The target was the sporulation lipoprotein YhcN/YlaJ from Sporosarcina.

Target sequence: MNKNSSITVYFYKKEEKSIRNVALFFIIILTLLGCNRLENGVHIYNNSTATSEQAEEIFSRDDRLVSSNAIFNDNKIISGVTVKTFSRFRKEKIEKDLKKKLKEAYPEFEIVVSADNKIVHMTSKLIQDKDDKNLGKELKAIVSLLKEET

Starting minibinder sequence: SPFTVEELYEIFYALALMLSQFDNMIFATANAVDNMNSPEKEELKKAVSKAFDFARRIRDKIKEFLEEIEEEEEAEQ

All structures and outcomes described here were predicted by computation, and none was measured in an experiment.

## Design 1: D53L

The predicted affinity for D53L was severely compromised relative to the starting design, the first incumbent. In the binder's second helix, D53 had formed a salt bridge with target K118 while lying near the like charge of target E149. With leucine there, the binder could not be placed reliably on the target. Losing the salt bridge probably cost more than any relief from repulsion could repay, and D53 was retained.

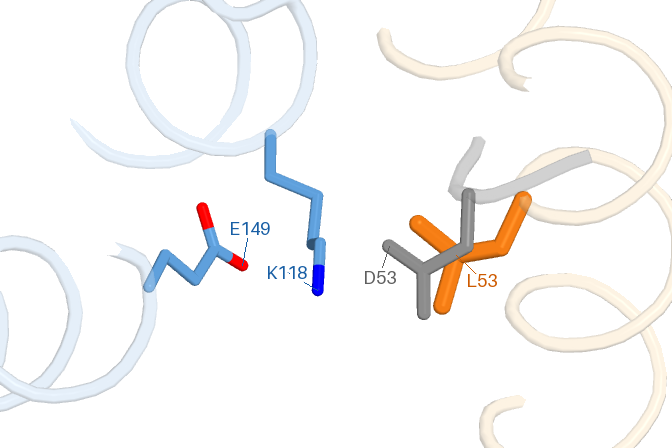
D53L is laid onto the earlier pose beside target K118 and E149, with the old side chain in gray, the new one in orange and target residues in blue. Only one of the repeated predictions is pictured each time, with dashes for its possible hydrogen bonds; some don't hold up in repeat predictions, and the text doesn't count them.

## Design 2: F27W

Following F27W, modelled affinity decreased sharply from that of the incumbent. F27, in the binder's first helix, had nestled against target L38, N117, V120 and H121, whereas the tryptophan variant had no dependable bound arrangement. The edit preserved aromatic character, which suggested that the larger indole was the wrong size or shape for this site. It was discarded.

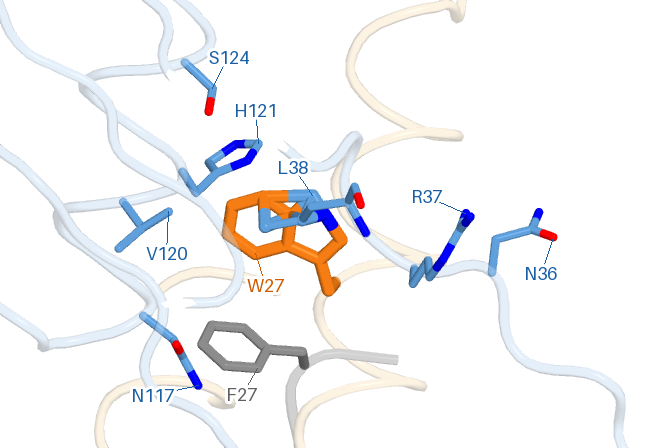
F27W is shown among target N36, R37, L38, N117, V120, H121 and S124.

## Design 3: L66Y

In this binder, L66Y boosted predicted binding, and the design became the incumbent. L66 in the second helix had rested on target F89, yet the tyrosine made no persistent target contact in this model.

The gains appeared elsewhere. Binder F12 and L19 came to lie against target F89, and binder R59 exchanged its packing and like-charge approach to target R88 for a hydrogen bond to that residue's backbone. The salt bridge from binder K63 to target E92 was lost. The benefit may therefore have been indirect, arising from a resettling of the helices around the target's F89 loop.

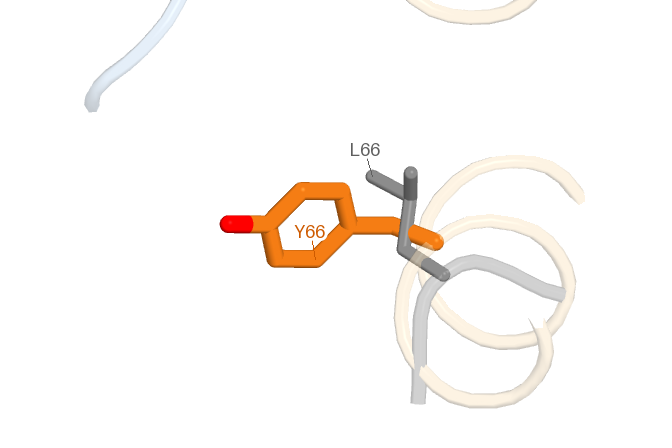
L66Y is shown with the old binder laid onto the new pose and no target residue near enough to draw.

## Design 4: A28L

A28L was predicted to be neutral for binding. The first-helix alanine had only grazed target N36, while the longer leucine reached target L32. Two leucines are chemically well matched, but this contact apparently added too little to matter, and the incumbent kept A28.

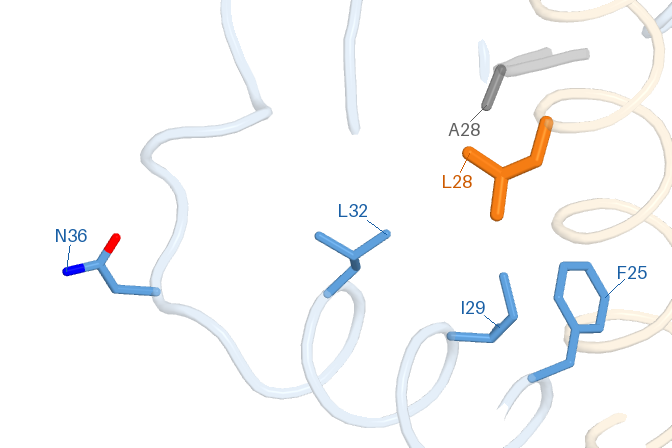
A28L is shown with target F25, I29, L32 and N36.

## Design 5: A30E

For computed binding to the target, A30E was very harmful. A30 in the first helix had sat against target H121, and the glutamate variant yielded no trustworthy model of the complex. A close approach that suits a methyl group may have left too little room, or too little water, for a longer, charged side chain. Alanine stayed.

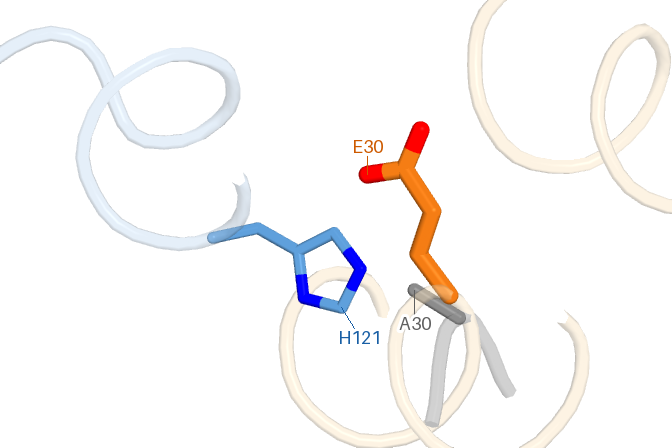
A30E is laid onto the earlier pose next to target H121.

## Design 6: A14E

As a result of A14E, predicted affinity was neither gained nor lost. Neither residue at this first-helix position engaged the target consistently, which probably explained why glutamate was tolerated here. Binder F12 lost its contact with target F89 at no evident cost. The edit was not carried forward.

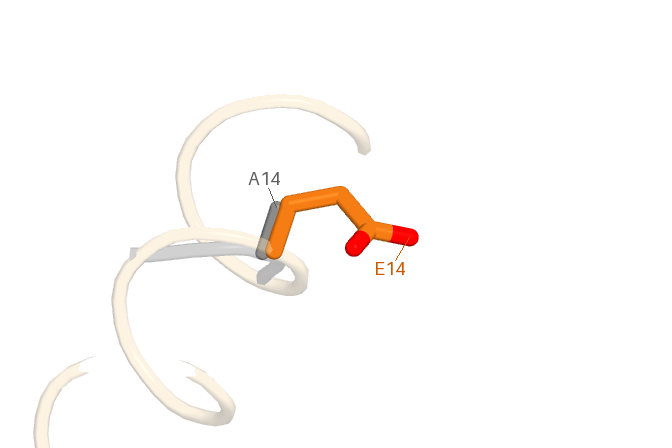
A14E is shown with the old binder laid onto the new pose and no target residue within drawing range.

## Design 7: T4S

The expected affinity for T4S was essentially unaltered. The edit removed a methyl group but kept the hydroxyl in a loop near the binder's amino terminus. Neither threonine nor serine had a lasting partner on the target, and the incumbent stood.

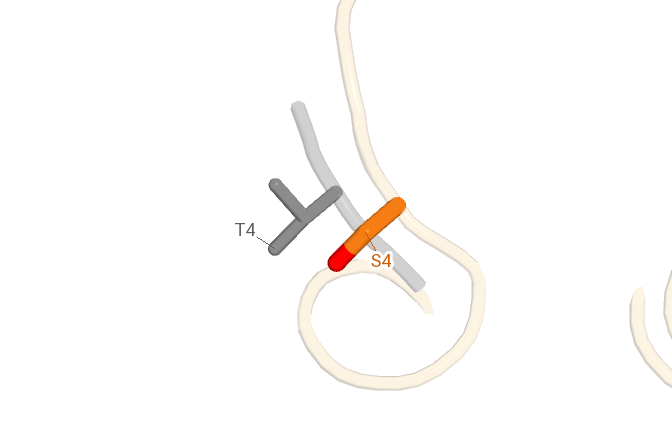
T4S is shown without target residues, none being close enough to draw.

## Design 8: A16L

With the incumbent as reference, predicted affinity fell steeply following A16L. A16 in the first helix had touched both F86 and F89 of the target, but leucine touched only F89. Binder L19 and R59 ceased to pack against that ring while Y66 moved onto it, and R59 came near the like charge of target K91.

In this sequence background, the extra bulk seemed to rearrange the neighboring contacts and bring positive charges together. The edit was set aside.

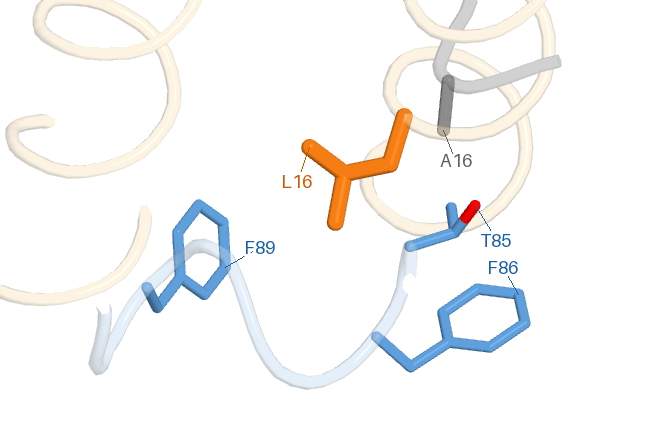
A16L is shown with target T85, F86 and F89.

## Design 9: F27S

In this binder, F27S greatly reduced modelled binding. Serine offered little to replace the ring that had lain against target L38, N117, V120 and H121, and no convincing complex emerged. Taken with F27W, the result pointed to a site fitted to phenylalanine, since both a larger aromatic and a small polar residue fared badly. F27 was kept.

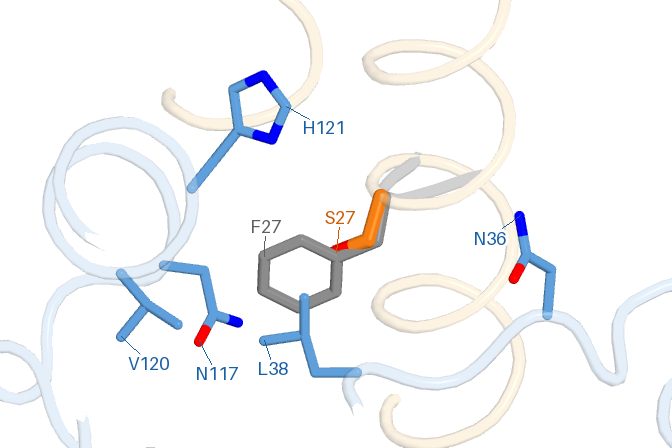
F27S is laid onto the earlier pose among target N36, L38, N117, V120 and H121.

## Design 10: D23L

D23L was strongly unfavorable for predicted binding. From the first helix, D23 had linked separate stretches of the target through a salt bridge to R88 and a hydrogen bond to N117. Leucine can make neither interaction, and the variant's position on the target was uncertain. This polar site evidently called for a polar partner, and the aspartate remained.

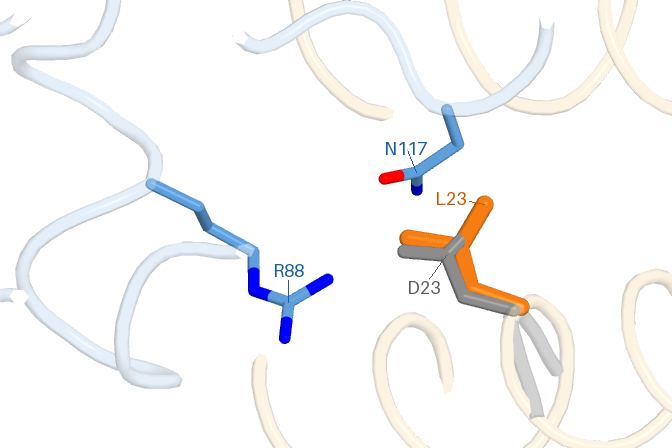
D23L is laid onto the earlier pose beside target R88 and N117.

## Design 11: E10D

For binding to the target, E10D was predicted to be inconsequential. It shortened a first-helix side chain by a methylene group while preserving the charge. Neither acid held a stable contact with the target, so there was presumably little to disturb. The incumbent was unchanged.

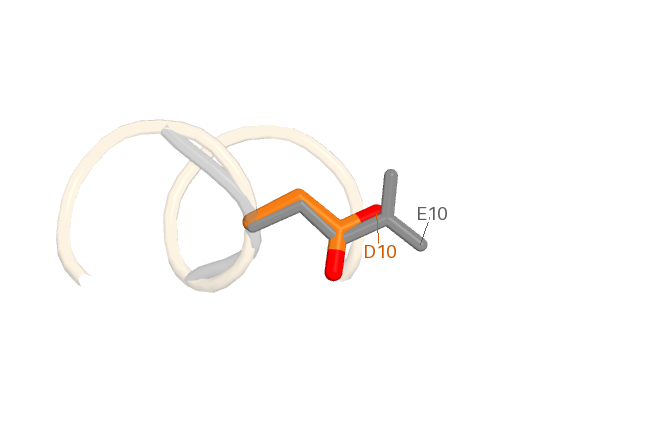
E10D is shown with the old binder laid onto the new pose and no target residue close enough to appear.

## Design 12: R59D

As a result of R59D, predicted affinity was gained, and this design replaced the incumbent. R59 in the second helix had hydrogen-bonded to the backbone of target R88 and F89 and leaned on F89. Aspartate instead formed salt bridges with target R88 and K91, suggesting that an acid complemented this basic patch better than another positive charge.

Other contacts shifted too. Binder K63 recovered its salt bridge with target E92, binder A16 met target R88, and binder R56 settled against target E149, away from the like charge of target K118. Binder F12 lost touch with target F89.

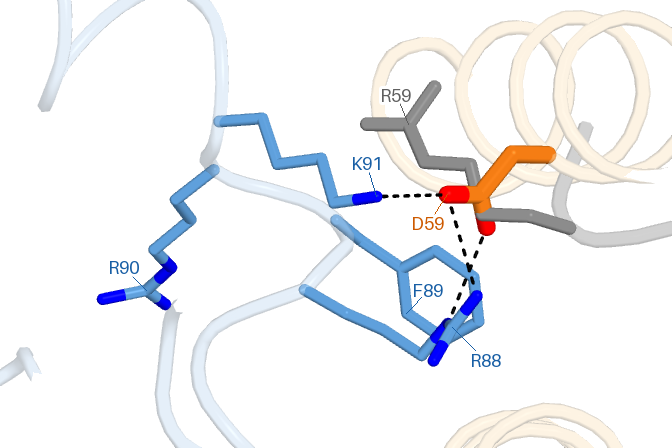
R59D is shown with target R88, F89, R90 and K91.

## Design 13: L19N

The computed affinity for L19N was compromised. L19 in the first helix had lain against target R88, which asparagine only brushed. Binder A16 lost its packing with target R88 and F89, as did binder R56 with target E149.

New contacts did not compensate, although binder N24 hydrogen-bonded to target R37 and binder F12 and A28 reached target F89 and L33, respectively. The hydrocarbon stem of an arginine can serve as a packing surface, and leucine probably suited it better than a polar amide. L19 was retained.

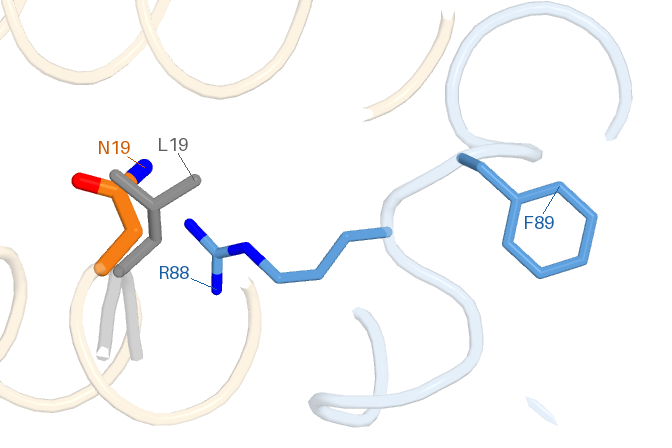
L19N is shown beside target R88 and F89.

## Design 14: A16L

Following A16L, now made in the presence of D59, predicted affinity increased over that of the incumbent, and the edit was carried forward. A16 had contacted target F86, R88 and F89, and leucine kept F86 and R88. Binder F12 returned to target F89, and binder D59 added packing against target K91. In exchange, binder L19 left target R88, binder E70 lost a salt bridge to target R90, and binder R56 again neared target K118.

The same edit had been very damaging in the predictions for design 8, whose sequence differed only at position 59. A plausible reading was that leucine brought that position toward target K91, an approach that penalized arginine but rewarded aspartate.

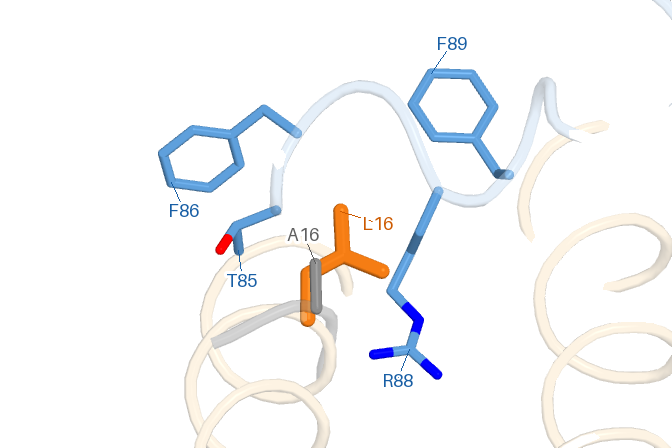
A16L is shown with target T85, F86, R88 and F89.

## Design 15: E74A

In this binder, E74A did not appreciably alter predicted binding. Near the end of the second helix, neither glutamate nor alanine maintained contact with the target. Packing against target R88 passed from binder L16 to D59 without apparent consequence, and the edit was not adopted.

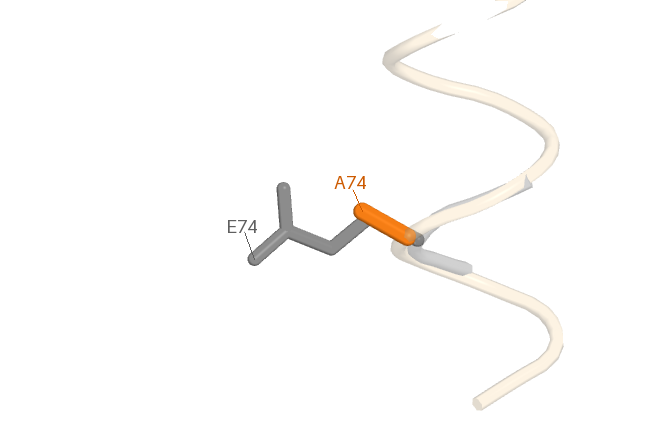
E74A is shown with the old binder laid onto the new pose and no target residue near enough to include.

## Design 16: D59W

D59W was unfavorable for modelled binding. Tryptophan lay against target R88 but gave up the aspartate's salt bridges to target R88 and K91, along with its packing on K91. Binder L16 also lost contact with target R88. A broad aromatic surface appeared to be a poor substitute for charge pairing here, and D59 stayed.

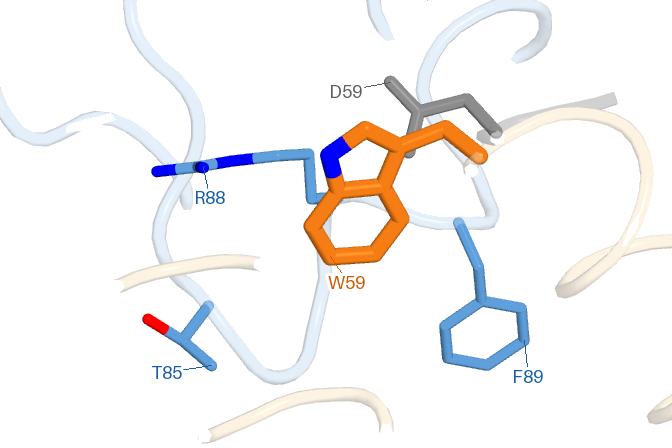
D59W is shown near target T85, R88 and F89, with the old binder laid onto the new pose.

## Design 17: D59E

For predicted binding to the target, D59E was harmful. Glutamate preserved the salt bridges to target R88 and K91 but packed against R88 instead of K91. Binder L19 replaced L16 against target R88, and binder K63 traded its salt bridge with target E92 for contact with target F89. Because the charge was unchanged, the extra methylene group was the likely cause, perhaps by unsettling these neighbors. The incumbent was kept.

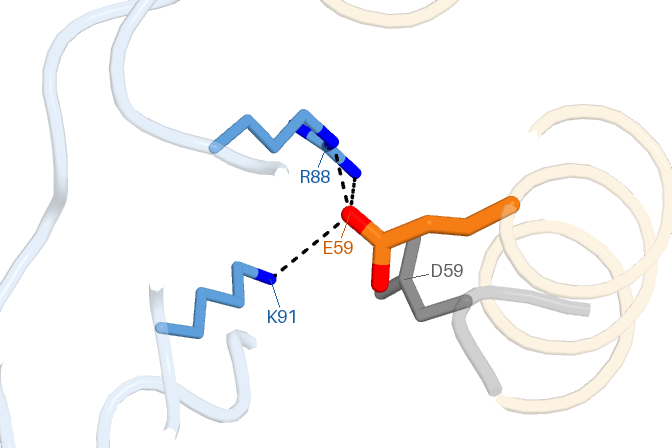
D59E is shown with target R88 and K91.

## The final design and the target's preferences

The best design overall was design 14, which combined L66Y, R59D and A16L. It had a confidently modelled interface and was predicted to bind far better than the starting design.

Final sequence: SPFTVEELYEIFYALLLMLSQFDNMIFATANAVDNMNSPEKEELKKAVSKAFDFARRIDDKIKEFYEEIEEEEEAEQ

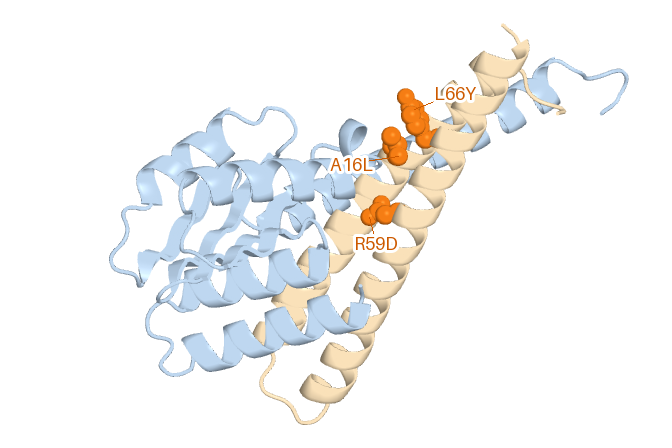
The whole final complex is shown with the target in pale blue, the binder in pale orange and the side chains from A16L, R59D and L66Y as orange spheres.

Along the target helix bearing N117, K118, V120 and H121, the predictions favored close fit and charge pairing. The binder did best with phenylalanine at 27, a small alanine at 30, aspartate at 53 facing target K118, and aspartate at 23 joining target N117 and R88. Binder D34, S49, F52 and R56 also contacted this region, although no edit tested them.

Around target F86 and F89, the favored surface was nonpolar. Binder Y13, L16 and L17 covered F86, while F12 and, in the final model, Y66 met F89. Nearby, binder S20 hydrogen-bonded to target T85 and binder K63 paired with target E92. Opposite target R88 and K91, aspartate at 59 was preferred to arginine, tryptophan and even glutamate. Leucine was preferred to asparagine at 19, and leucine at 16 helped only once D59 was present.

The predictions argued against replacing the interface aspartates with hydrophobic residues, resizing F27, placing glutamate at 30, or combining L16 with R59, while the edits tried at 4, 10, 14, 28 and 74 made little difference. Overall, they favored short acidic side chains opposite the target's basic residues, with closely fitted nonpolar groups alongside.